# Swapping residues in a minibinder against a Serratia regulator

The target is a LuxR C-terminal-related transcriptional regulator from Serratia, possibly a single domain of it.

Target sequence: MMSDKRYICAVRDVIPAYRRGLMDALKVASYEVAEPEDVLHWLEQFRAAQGVSDCCFTILHSIRADEDFVTLRRIQEFDPKVRTIALLLDNSGDLYARALNAGASGAVSYGANPTEIIKTLIAALEGAVLLPHAIVDELLSHFTDKSPVVLDSQSLITLNKLAAGHSIAEISREENASERTMHRRMKALYRRLGVENRNEAIITAVKHGFIKKM

Starting binder: MRSDAEILLDPLVAANFNGKNYDFFRNLLLEEVSADPEAAERIEELLEEAKSASPEDQEEVKEQLREVLEEEQ

Co-folded model of the target and the binder:
Amino acid sequence: MMSDKRYICAVRDVIPAYRRGLMDALKVASYEVAEPEDVLHWLEQFRAAQGVSDCCFTILHSIRADEDFVTLRRIQEFDPKVRTIALLLDNSGDLYARALNAGASGAVSYGANPTEIIKTLIAALEGAVLLPHAIVDELLSHFTDKSPVVLDSQSLITLNKLAAGHSIAEISREENASERTMHRRMKALYRRLGVENRNEAIITAVKHGFIKKM
Amino acid sequence: MRSDAEILLDPLVAANFNGKNYDFFRNLLLEEVSADPEAAERIEELLEEAKSASPEDQEEVKEQLREVLEEEQ
């Protein structure tokens, strides 16, 4: 079937110097390019307009903070046909895994030039995921962990409350402990997980299947 | 919090100031810091020094690059 679809790529929150080269490369590759301040609002305007089914949307979104992963999830929830490519701050298997778990169609780091990013976009349109070779090895090593972390029932309960967004004060009351005692328990939990802070603990818990759906 | 310039330095450091994407990222870093001409000039000088430095000297140049970028904040 001959394609008569419009290919539209929105670029969001990209480093300004990098953005200009990227947008030029996208235009050369025959993408219509946009830089919306609010991606979801921008997408809603197209839904309201006639001809939305004739458009293929890709969102290239820089991931600078944890809330950007939430944005990826919200785009996926809005329309699963919209493709997202995460542009990551570094070449970390954890960041790649988080992007894919948020529903991204692909991910690249800022170490990629615009030509490499265009290859990732094209692969995503064809239903493929391109990953750097080194990231594949890192992801595979995580899935073949031979020394699994084992947590007792109490630690699992506490970890799930953290993931559900409960404050330390709330958890302290629910577990009948002072906040000082709870802080100490959190530090011990982090050490057992091999992490140093709450965000790492939650990510590690997801990797090991400790997080329950609430 | 890492600045945009610090992020753009990472690929240069990871490739030891060499590789197929060197010119691309060098030009991006210099553009990113261009609002401060003194910092841009120092960074350009350090990048040239790093490109031709021995492995021992390269580590010192990397630290000087990081210091200049931190001061730019």

All structures here, and all verdicts on whether a swap helps, hurts or leaves binding alone, are computed rather than measured.

## Mutant 1

Problem: Would you keep D10L+K20L+F24D+L28F or drop it?

Solution: Drop it; predicted binding suffers, and the starting design remains the incumbent. The mutant cannot be placed reliably. F24D plausibly hurts by putting a charge where a ring lay against target Y18, N113 and P114, but no swap is tested alone.

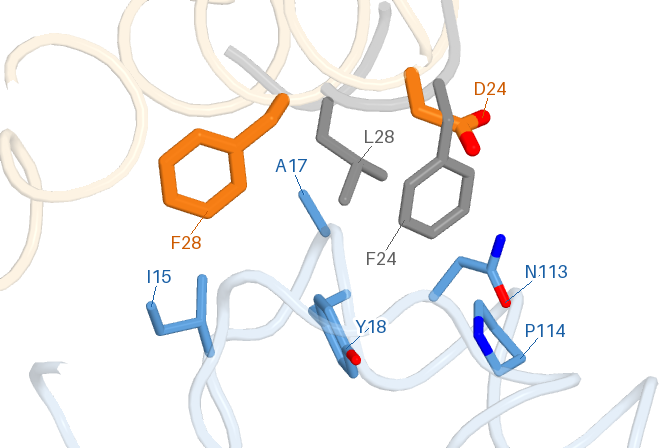
F24D+L28F overlaid on the incumbent's pose near target A17, Y18 and P114, with old side chains gray, new ones orange and target residues blue. Throughout, dashed lines are the polar contacts of just the one model drawn; the description keeps to bonds found in a majority of the models.

## Mutant 2

Problem: Does F24L+F25Y bring stronger predicted binding than the incumbent's?

Solution: No, modelled binding weakens, with no dependable pose. Both phenylalanines touched target Y18. Leucine offers less surface, and tyrosine's hydroxyl may fit poorly beside target Y110 and G111.

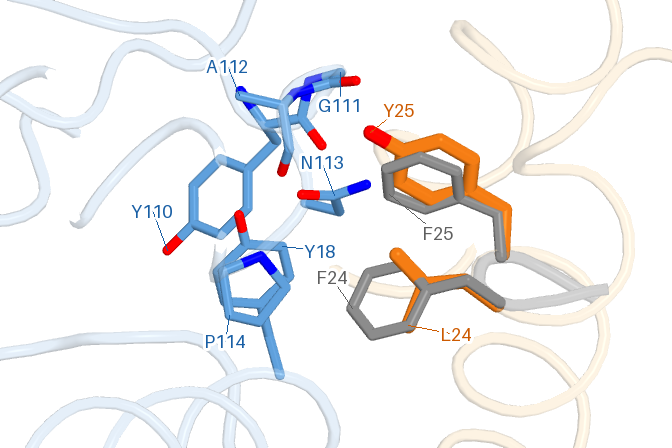
F24L+F25Y overlaid on the incumbent's pose near target Y18, Y110, G111 and P114.

## Mutant 3

Problem: How does A14E+F24W alter recognition of the target?

Solution: Predicted recognition improves, and both swaps carry forward. W24 keeps target N113 and P114 and reaches G21, although binder positions 24 and 25 both lose target Y18. Binder E14 has no steady partner, so the larger ring is the likelier, unproven, cause.

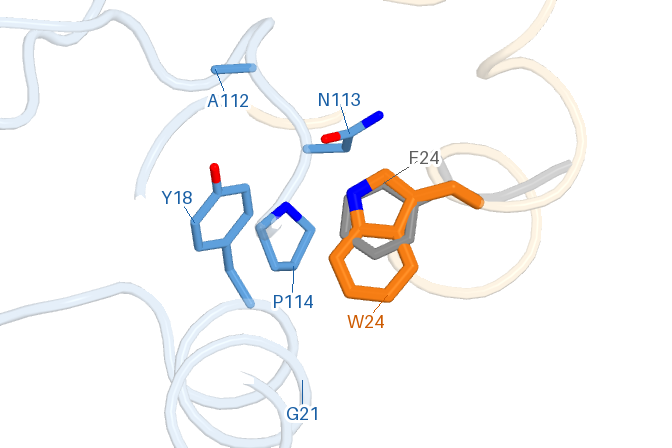
F24W beside target Y18, G21, N113 and P114.

## Mutant 4

Problem: What consequence does D10I+P11Y+F25D+E31R have for binding?

Solution: Predicted binding becomes far weaker, and the pose is uncertain. E31R turns the salt-bridge partner of target R20 into a like charge, while F25D removes a ring from target Y110 and G111. Either could be costly, as could tyrosine's bulk at binder position 11.

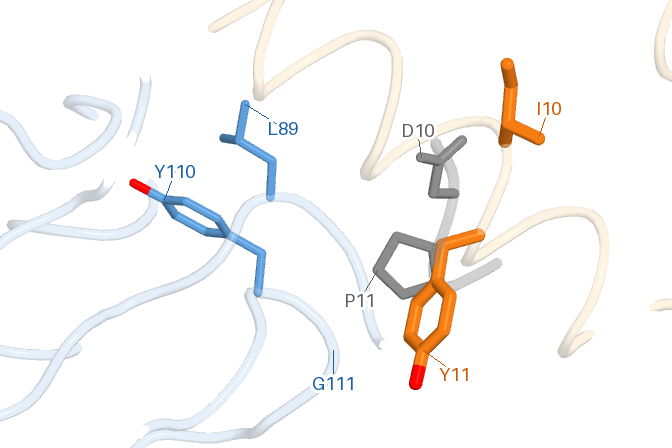
D10I+P11Y overlaid on the incumbent's pose near target L89, Y110 and G111.

## Mutant 5

Problem: Should R2K+D4F+L28V+E31Q stay or go?

Solution: It goes; computed binding suffers badly. No convincing complex emerges, but the swaps remove two acids that paired with target arginines, D4 with R64 and E31 with R20, suggesting that those charges matter.

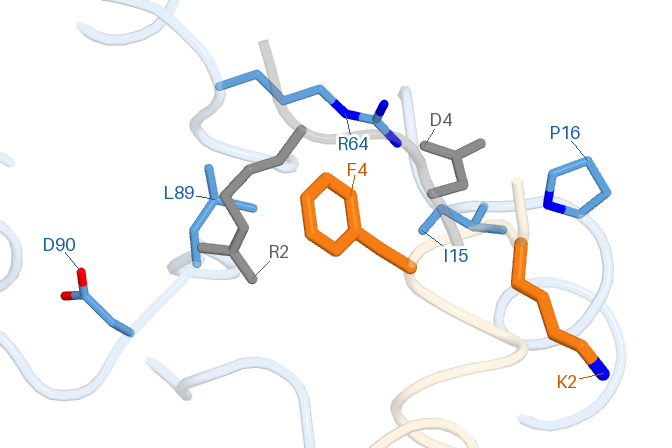
R2K+D4F beside target I15, R64, L89 and D90.

## Mutant 6

Problem: Is I7V+N21M+W24Q+L28Y expected to bind more strongly than the incumbent?

Solution: No, predicted binding weakens greatly, leaving the new contacts unknown. Binder N21 had hydrogen-bonded to target N113, and W24 had covered G21 and P114. Methionine and glutamine probably fill those roles poorly.

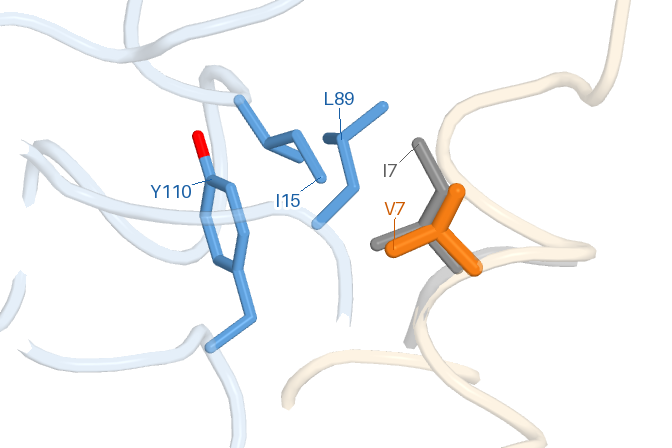
I7V overlaid on the incumbent's pose near target I15, L89 and Y110.

## Mutant 7

Problem: What does I7V+F25H+L28I do to recognition?

Solution: Modelled recognition improves, making this the incumbent. V7 still rests on target I15, L89 and Y110, and I28 on A17 and Y18. H25 adds hydrogen bonds to the backbone of target Y110 and G111, which a phenyl ring cannot make, and binder W24 gains target Y18. The polar ring may suit this backbone better, though the three swaps share the credit.

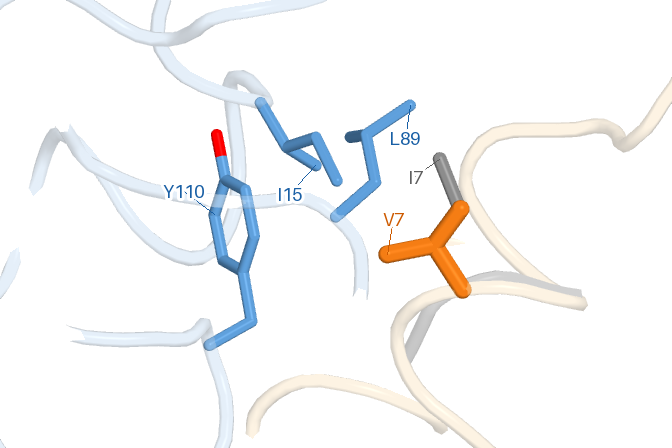
I7V beside target I15, L89 and Y110.

## Mutant 8

Problem: What follows for binding from K20H+E31R+E32D?

Solution: Predicted binding becomes much weaker. Salt bridges to target E116 and R20 disappear. Binder R31 pairs with target D24 instead, while D32 meets target A17 and M1 meets target R64 and L89, apparently without making up the loss.

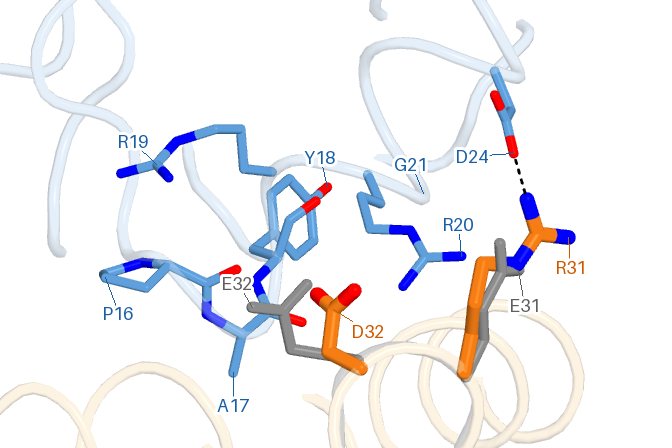
E31R+E32D near target A17, R20 and D24, with the old binder overlaid on the new pose.

## Mutant 9

Problem: Would you keep or discard D4F+L8I+W24V+E32P?

Solution: Discard it; computed binding falls sharply, with no trustworthy pose. Valine is probably too small to span target Y18, G21, N113 and P114 as W24 did. The acid facing target R64 also goes, and proline may distort the binder's second helix.

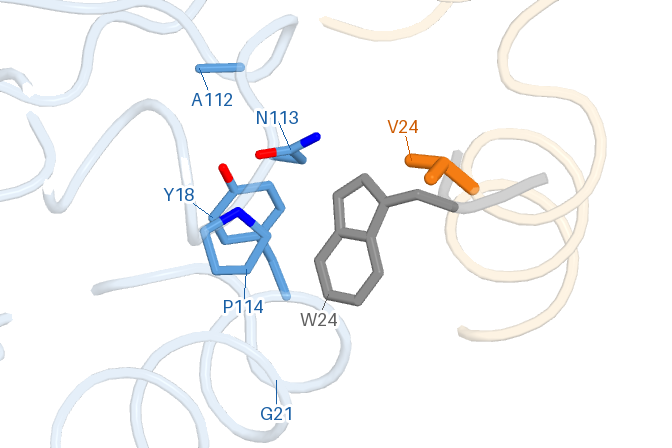
W24V overlaid on the incumbent's pose near target Y18, G21, N113 and P114.

## Mutant 10

Problem: Does R2Y+P11E+E31L+E32S strengthen predicted binding?

Solution: No, it is predicted to weaken greatly, and the binder's placement is unclear. Leucine could retain E31's contact with target A17 but not its salt bridge to R20, one possible cause among the four swaps.

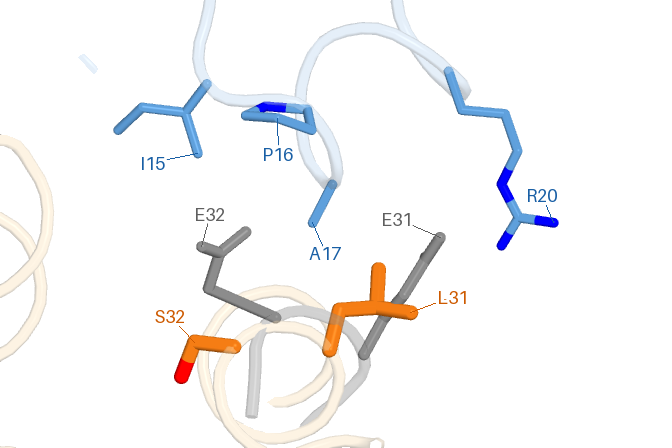
E31L+E32S overlaid on the incumbent's pose near target P16, A17 and R20.

## Mutant 11

Problem: How does E6Q+P11G+E31D+A35G affect recognition?

Solution: Predicted recognition improves greatly, and all four swaps join the incumbent. The shorter D31 keeps target A17 and the salt bridge to R20. G11 only grazes target Y110 and G111, while Q6 and G35 make no lasting contact.

Elsewhere, binder R2 gains a hydrogen bond to the backbone of target L89 and a salt bridge to D90, and binder E14 hydrogen-bonds to target N91. Removing proline may let the first helix settle differently, though that swap is not isolated. Binder K20 loses its bridge to target E116, which therefore seems dispensable.

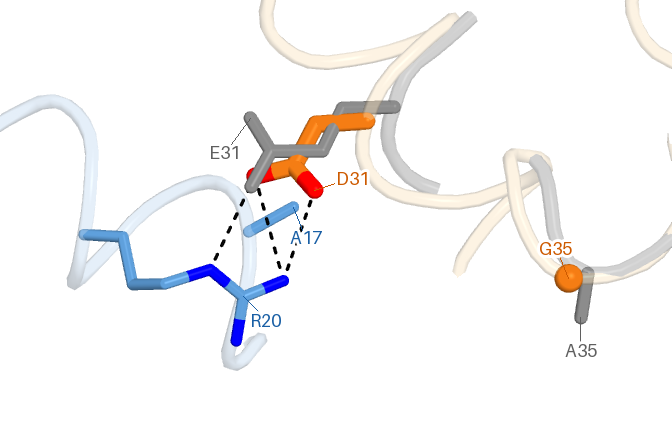
E31D+A35G with target A17 and R20.

## Mutant 12

Problem: What consequence does N18S+S34K+V61I have for binding?

Solution: Modelled binding becomes far weaker. None of the replaced residues held the target, but K34 now brings a positive charge near target R20 and may repel it. Binder W24 also loses its contact with target L22 and a hydrogen bond to the G21 backbone.

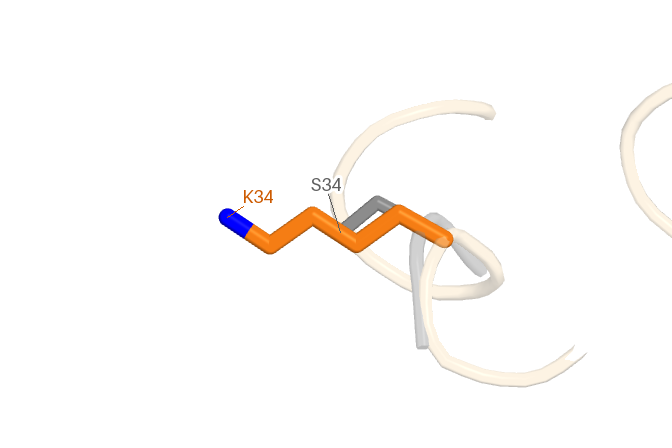
S34K, with no target residue close enough to draw.

## Mutant 13

Problem: Is V13A+K20E one to keep or drop?

Solution: Drop it; predicted binding suffers heavily. Neither position touches the target steadily, before or after. Binder W24 again loses target L22 and its bond to G21, although H25 gains a bond to the backbone of target Y110. The effect seems indirect, and the contacts do not show how it arises.

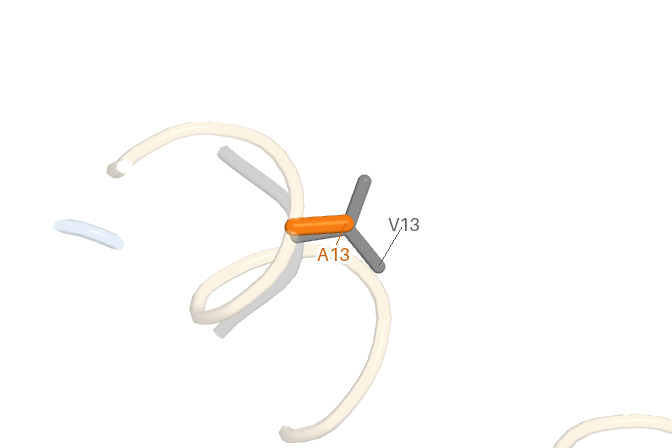
V13A, with no target residue within drawing range.

## Mutant 14

Problem: Does D36N+K51E+L69I bring stronger predicted binding?

Solution: No; computed binding roughly matches that of the incumbent, which stays. Old and new side chains alike lack steady target contacts, which fits the neutral result.

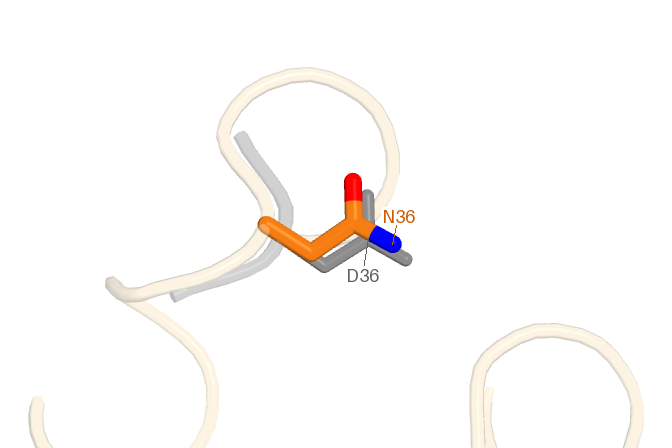
D36N, with no target residue near enough to show.

## Mutant 15

Problem: How does D4P+H25Q alter recognition?

Solution: Predicted recognition worsens greatly, and no reliable pose remains. Proline cannot replace D4's salt bridge to target R64. Glutamine can form hydrogen bonds, but may not match the fit of H25's ring against target G111.

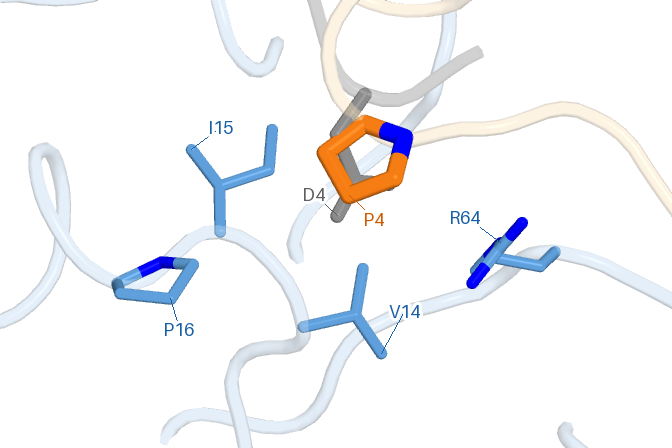
D4P beside target I15, P16 and R64.

## Mutant 16

Problem: What does E38D+L69I+E70R mean for binding?

Solution: Predicted binding is essentially unchanged, so the incumbent stays. These positions, in the binder's third and fourth helices, have no stable target partner in either version.

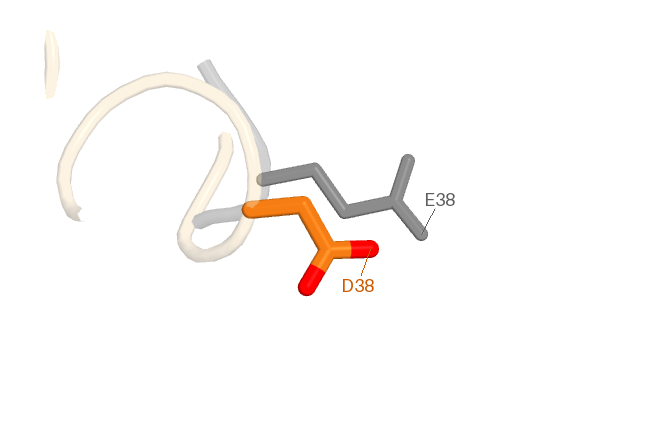
E38D, with no target residue close enough to appear.

## What this target wants

The best design overall is mutant 11, predicted to bind far better than the start and with a confidently modelled interface. It carries E6Q+I7V+P11G+A14E+F24W+F25H+L28I+E31D+A35G.

Final binder: MRSDAQVLLDGLVEANFNGKNYDWHRNILLDEVSGDPEAAERIEELLEEAKSASPEDQEEVKEQLREVLEEEQ

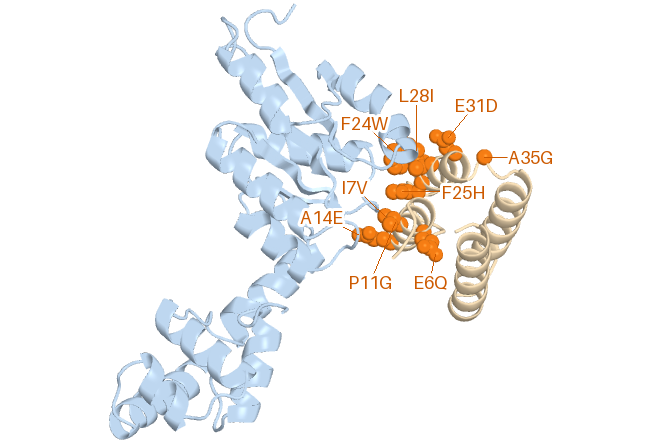
The final complex, with the target pale blue, the binder pale orange and side chains that differ from the start as orange spheres.

The predictions favor a nonpolar core on the binder's first two helices. Aliphatic V7, L8 and I28 together cover target I15, A17, Y18, L89 and Y110, while the large ring of W24 spans target Y18, G21, L22, N113 and P114.

Around this core they favor polar partners: binder H25 for the backbone of target G111, N21 for target N113, E14 for target N91 and S109, and R2 for target L89 and D90. Acids at binder positions 4 and 31 meet target R64 and R20, and glycine suits position 11 in this setting.

The predictions disfavor mutants that remove either acid, shrink position 24, put aspartate at 25 or bring positive charge near target R20. Swaps without direct contact can also be costly. Because every mutant combines swaps, these preferences for individual positions remain inferences.